The target is an AtuA-like ferredoxin-fold domain-containing protein.

Target sequence: MTTHSVSLHRIAMTRSGDKGDIANIGVVAFSADLYVLLKERLTPARVKQYFKNMVRGDIVIHPMDNIHALQIVMSRALDGGATRTLRFDQTGKSMSVLIQSLEIPFGDNEMALVPPRPPFELAE

Starting nanobody, numbered sequentially along the chain: QVQLVESGGALVQPGGSLRLSCAASGFTYSKSWDRWYRQAPGKEREWVAGIYSEYNSPSYEDSVKGRFTISRDDARNTVYLQMNSLKPEDTAVYYCAKRPRGYYLDPYDYWGQGTQVTVSS

Here is the predicted structure of the unmutated complex.
């Protein structure tokens, strides 16, 4: 069984918010079948490994089954206060943009669930 | 009551072709994740091919790529597996599975009883 690495942006929408040094990322799967896989595989450990030292505290993920969403809550994610928020803003990327490149393992048998790329990439 | 019935399995020589069918009755969902699995004697069931009806996007296990084609006929509520260039290692009981693509979060697969494919000279 071959494992594929599928970037989060292919299978979910993301949006972020933060308050102090707590960061929130909403991850809304494009389908219920993708949500089941994400609920299993988008774990606090995987998020911690992806963000490394950007997140110094705990990571908790809250499932919202009725809307196929995972709410990722990360403490000590931002370096406390406006100055550290400005450093994050200086890169021009929020955590929801950064997490879009996080990779989720998919088996060959699951690749049919991944939406195809937009037609312009094929027709150009 | 949902029932899946596979058909088309046969004895065939190496290099030959077969078309398997999986006809569904009582399956009223318009969209589904359809898959073919196979199981050789003494081995675990393995995934062969899948298609997700929303995208009509097929995928295949490496050893069958280029030889097998999964397709759907929505009007007949049937899933097909066209198997070309058959090899002895393709010998197995072939099963279809369908999972409704609904808003339910409990993944429930319906399974057929299987059809025997034997590839030997």

All structures and binding outcomes here are computed predictions, not laboratory measurements.

The first trial changes the binder's Tyr52 to Phe, removing a hydroxyl from the CDR2 loop. The parent sequence, meaning the best design so far, cannot be placed reliably on the target, so its contacts are unknown. The variant should bind less avidly than the parent. Its position is also uncertain, leaving the loss unexplained.

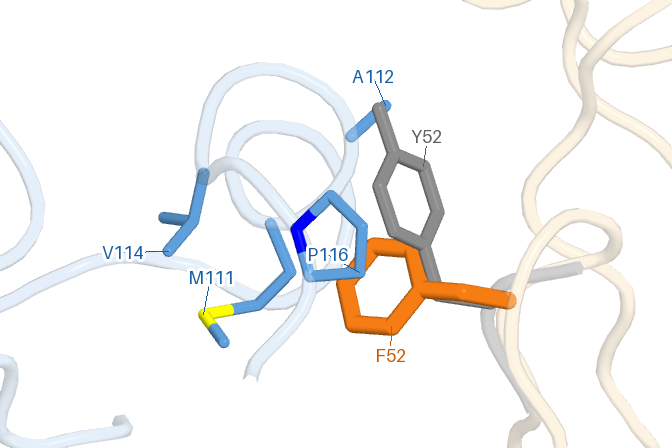
Tyr52 to Phe, with the parent overlaid on the new pose, shows the old side chain in gray, the new in orange, and target Met111, Ala112, Val114 and Pro116 in blue. In every panel, a dashed line is a polar contact in that particular model; the description keeps to bonds found in a majority of the models.

The next trial changes Tyr52 to Asn, exchanging the ring for a small polar amide. Predicted binding trails that of the parent sequence, and no dependable binding mode emerges to show why.

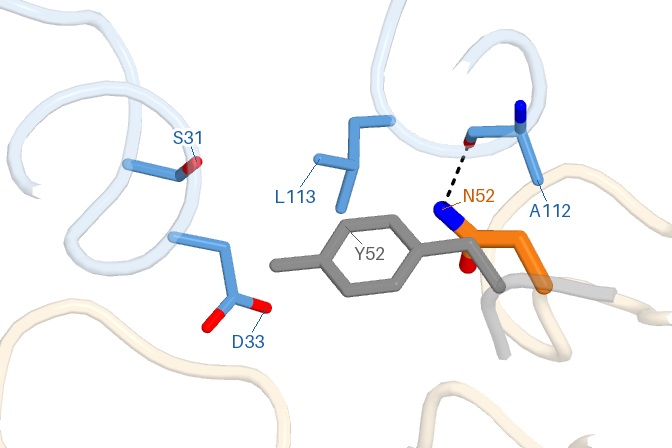
Tyr52 to Asn is shown with target Ser31, Asp33, Ala112 and Leu113.

Changing Tyr52 to Leu puts a branched hydrocarbon at the same site. Predicted affinity stays about the same. The complex remains ill-defined, and Tyr52 is retained.

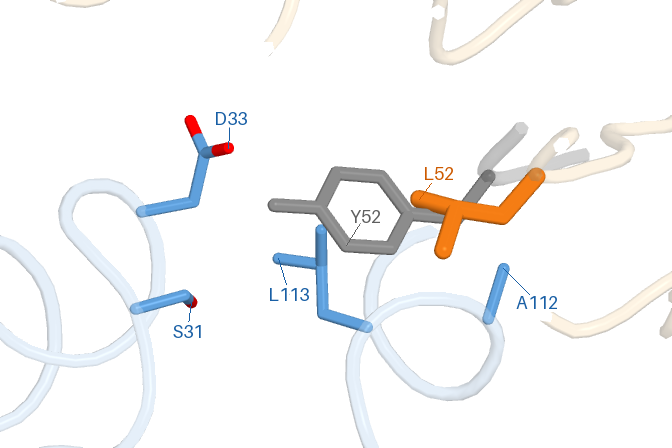
Tyr52 to Leu is shown with target Ser31, Asp33, Ala112 and Leu113.

In the binder's CDR3, Leu105 to Ala trims a hydrophobic side chain to a methyl group. Modelled engagement of the target wanes. Lost nonpolar surface may be responsible, but there are no trustworthy contacts to confirm this.

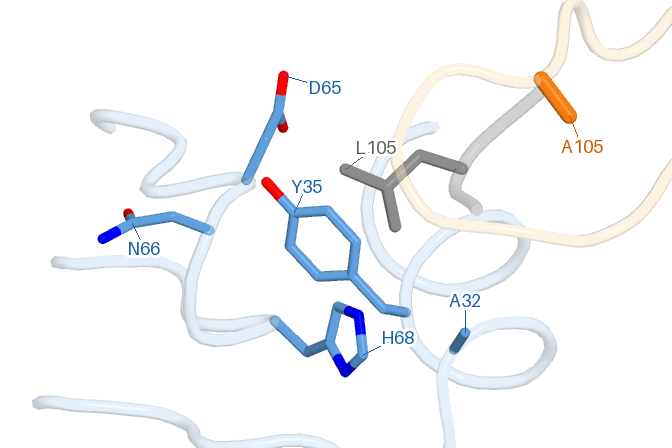
Leu105 to Ala appears with target Ala32, Tyr35, Asp65, Asn66 and His68.

A combined trial joins Tyr52 to Leu with two CDR3 replacements, Arg101 to Tyr and Tyr104 to Phe. This less polar binder is expected to bind less avidly than the parent sequence. Its placement is unresolved, and no single replacement can be blamed.

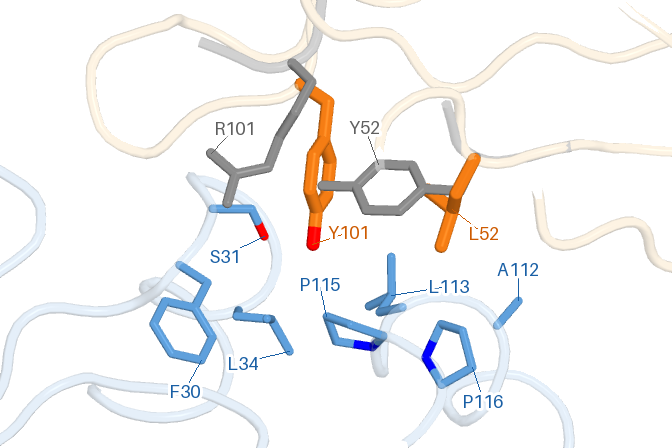
Tyr52 to Leu and Arg101 to Tyr appear with target Phe30, Leu34, Leu113 and Pro115, the parent overlaid on the new pose.

Arg101 to Leu, made alone, removes a positive charge from CDR3. Computed binding falls behind that of the parent sequence, again without a structural explanation. The starting design remains the parent.

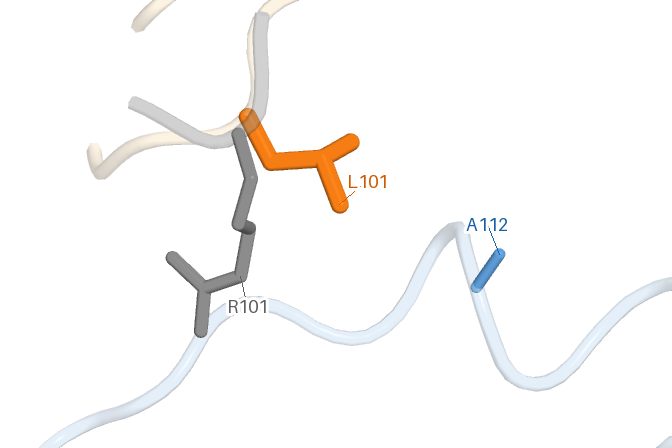
Arg101 to Leu appears with target Ala112, the parent overlaid on the new pose.

Back in CDR2, Pro58 to Thr replaces a rigid ring whose contacts are likewise unknown. Predicted affinity goes up sharply. The binder now takes a defined position, although Thr58 only grazes target Ala112. So slight a contact suggests an indirect effect: proline restricts the backbone and lacks an amide hydrogen, and its removal may let neighboring residues settle against the target. This variant becomes the parent sequence.

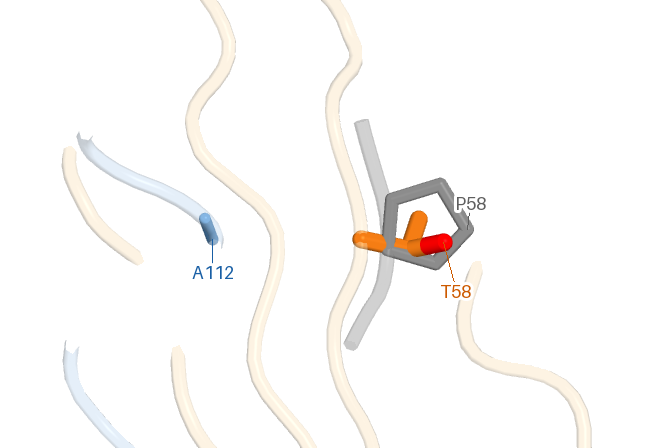
Pro58 to Thr is shown with target Ala112.

Ile51 to Leu shifts the branch point of a CDR2 side chain that has no lasting contact with the target. Modelled engagement persists essentially unchanged. Leucine finds no partner on the target either, which probably explains why the two isomers serve alike. Ile51 stays.

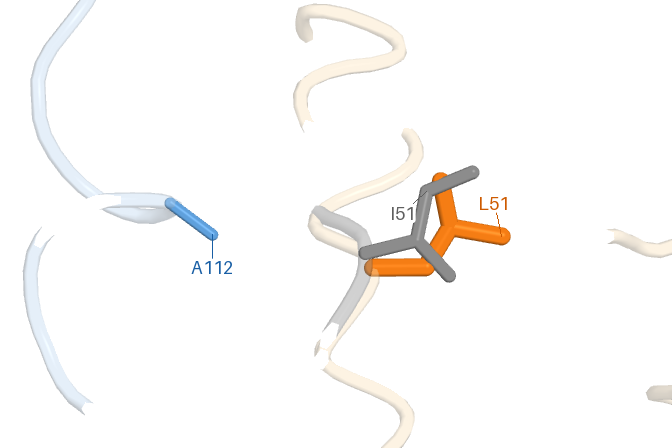
Ile51 to Leu is shown with target Ala112.

Tyr104 to Gln removes a CDR3 ring that rests against target Asp65, Asn66 and His68. The variant should bind about as avidly as the parent sequence. Glutamine holds none of these contacts, suggesting that the ring's packing brings little net benefit. The replacement is not kept.

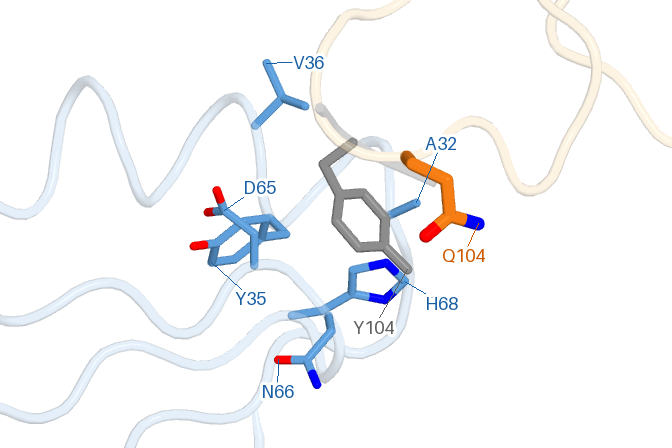
Tyr104 to Gln appears with target residues including Asp65, Asn66 and His68.

Gly102 to Ile adds bulk where CDR3 brushes target Ala32. Predicted binding resembles that of the parent sequence. Isoleucine makes the same marginal contact, so there seems to be room here but little surface to bury. Gly102 is retained.

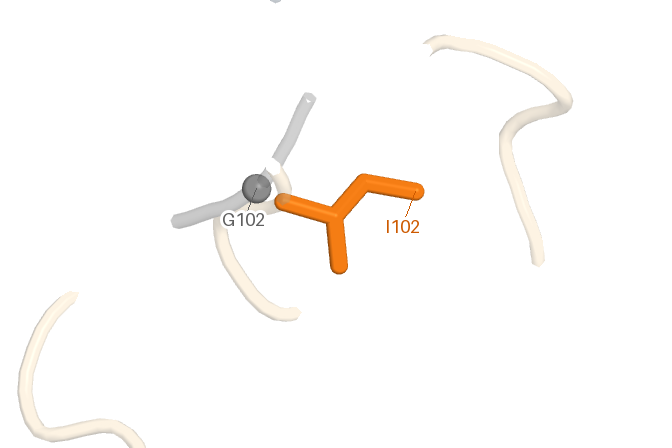
Gly102 to Ile is shown with no target residue near enough to draw.

Tyr104 to Asp puts a negative charge in place of the ring lying on target Asp65, Asn66 and His68. Predicted affinity holds roughly level, and the parent is unchanged. Like glutamine, aspartate makes no persistent contact, which may spare it repulsion from target Asp65.

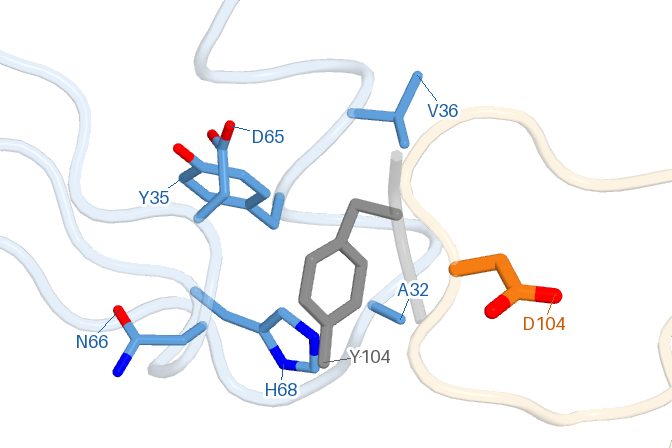
Tyr104 to Asp appears with target residues including Asp65, Asn66 and His68.

Gly50 to Asn adds a side chain where CDR2 lightly meets target Ala112. Modelled engagement drops steeply, and the variant is set aside. It no longer has a reliable position on the target. The amide may crowd the interface, or the backbone may need glycine's conformational freedom.

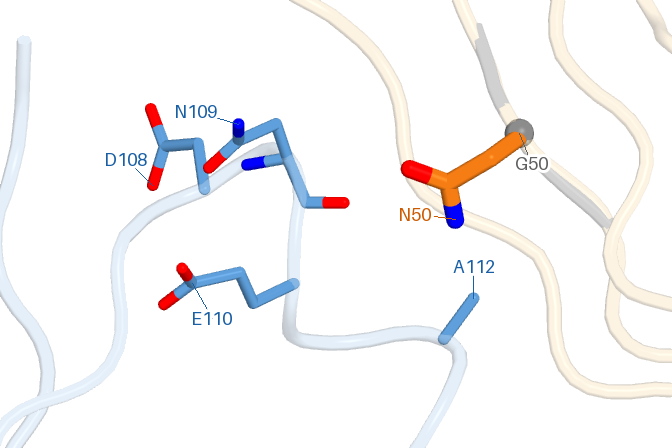
Gly50 to Asn, overlaid on the parent's pose, appears with target Asp108, Asn109, Glu110 and Ala112.

The next trial combines Ser59 to Tyr in CDR2 with Gly102 to Met and Leu105 to Phe in CDR3. In the parent sequence, Ser59 hydrogen-bonds to the backbone of target Asp108, Gly102 skims target Ala32, and Leu105 leans on target Asp65. The variant is expected to bind far less avidly and is not kept. Its binding mode becomes uncertain. A lost hydrogen bond or crowding by the larger side chains could be responsible, but the three effects cannot be separated.

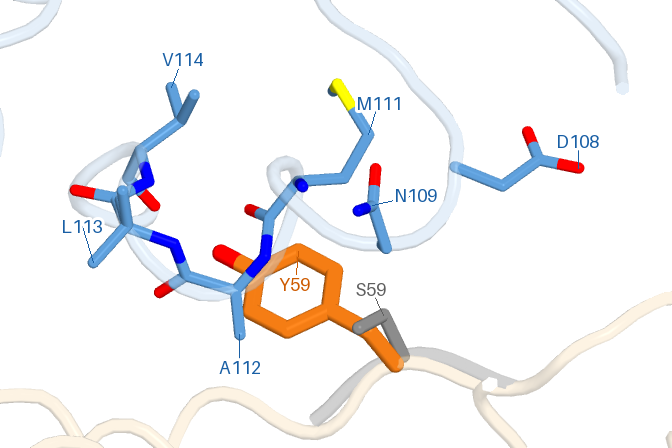
Ser59 to Tyr, overlaid on the parent's pose, appears with target residues including Asp108, Asn109, Met111 and Ala112.

Another trial alters all three loops, with Trp33 to Tyr in CDR1, Tyr55 to Phe in CDR2 and Tyr104 to Thr in CDR3. Beforehand, Trp33 lies against target Glu110 and Leu113, Tyr55 covers target Leu113 through Pro116, and Tyr104 meets target Asp65, Asn66 and His68. Predicted binding surpasses that of the parent sequence, and all three replacements are carried forward.

Tyr33 keeps the contact with target Leu113 and hydrogen-bonds to the backbone of target Asn109. Phe55 nestles among target Phe30, Ser31, Leu34, Leu113 and Pro115, a largely nonpolar patch that plausibly suits a ring without a hydroxyl. Thr104 has no stable contact, and a salt bridge between binder Arg99 and target Asp33 is lost. The gain can be assigned only to the set.

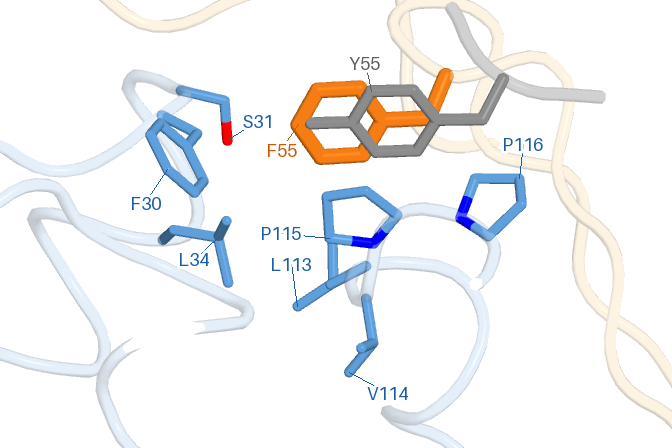
Tyr55 to Phe appears with target residues including Phe30, Ser31, Leu34, Leu113 and Pro115.

Tyr33 to Trp then reverses the CDR1 replacement, removing the phenol that bonds to target Asn109 and touches target Leu113. Predicted affinity goes up, making this the parent sequence. Trp33 again lies against target Glu110 and Leu113, and its broader ring is probably worth more than the hydrogen bond it displaces. The preceding gain therefore seems to come from Phe55, Thr104 or both.

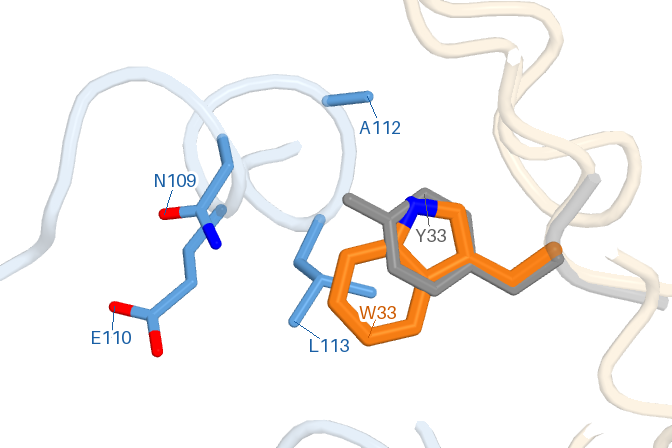
Tyr33 to Trp is shown with target Asn109, Glu110, Ala112 and Leu113.

Tyr52 to Ser shortens a CDR2 residue that now hydrogen-bonds to target Ser31 and Asp33 and presses against both, as well as target Ala112 and Leu113. Modelled engagement weakens greatly, so Tyr52 stays. Serine retains only the Leu113 contact, and a new contact between binder Glu54 and target Ser31 does not compensate. Tyrosine likely serves by filling space while holding its hydroxyl within reach of polar partners. This agrees with the earlier losses for Phe and Asn. It does not explain the tolerance of Leu, though those trials used a parent with no settled interface.

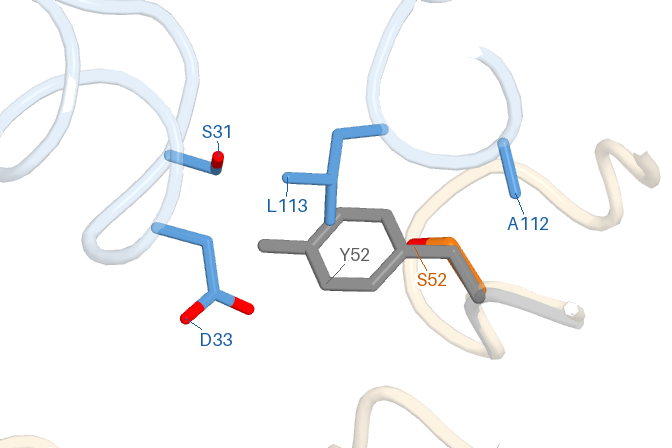
Tyr52 to Ser is shown with target Ser31, Asp33, Ala112 and Leu113.

The best design overall carries Tyr55 to Phe, Pro58 to Thr and Tyr104 to Thr. It has a confidently modelled interface and is predicted to bind far better than the starting nanobody.

Final sequence: QVQLVESGGALVQPGGSLRLSCAASGFTYSKSWDRWYRQAPGKEREWVAGIYSEFNSTSYEDSVKGRFTISRDDARNTVYLQMNSLKPEDTAVYYCAKRPRGYTLDPYDYWGQGTQVTVSS

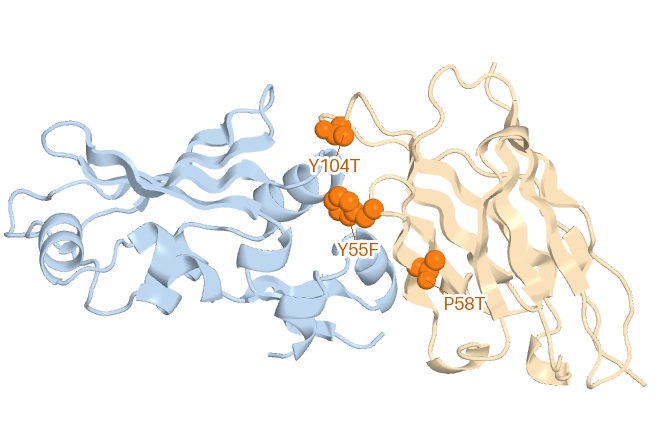
The final complex shows the target in pale blue and the binder in pale orange, with side chains that differ from the start as orange spheres.

For this target, the predictions favor three aromatic binder residues gathered around target Leu113. Position 33 prefers the broad ring of Trp to Tyr. Position 52 calls for Tyr, which combines packing with hydrogen bonds to target Ser31 and Asp33. Phe at position 55 fits the nonpolar patch around target Phe30, Leu34 and Pro115, although it is never tested alone.

Around this core, the binder's framework Trp47 rests on target Asp108 and Asn109, and its Ser57 hydrogen-bonds to the backbone of target Ala112. Binder Ser59 meets target Met111 and Ala112, while binder Leu105 meets target Asp65. Binder Asp62 sits near the like-charged target Asp108, a possible liability that remains untested.

The predictions also strongly favor Thr over Pro at binder position 58 and Gly over Asn at 50, although both sites make little direct contact. Positions 51, 102 and 104 tolerate the single replacements tried. The changes they disfavor include a small polar residue or Phe at 52, Leu at 101, Ala at 105, and enlarging 59, 102 and 105 together.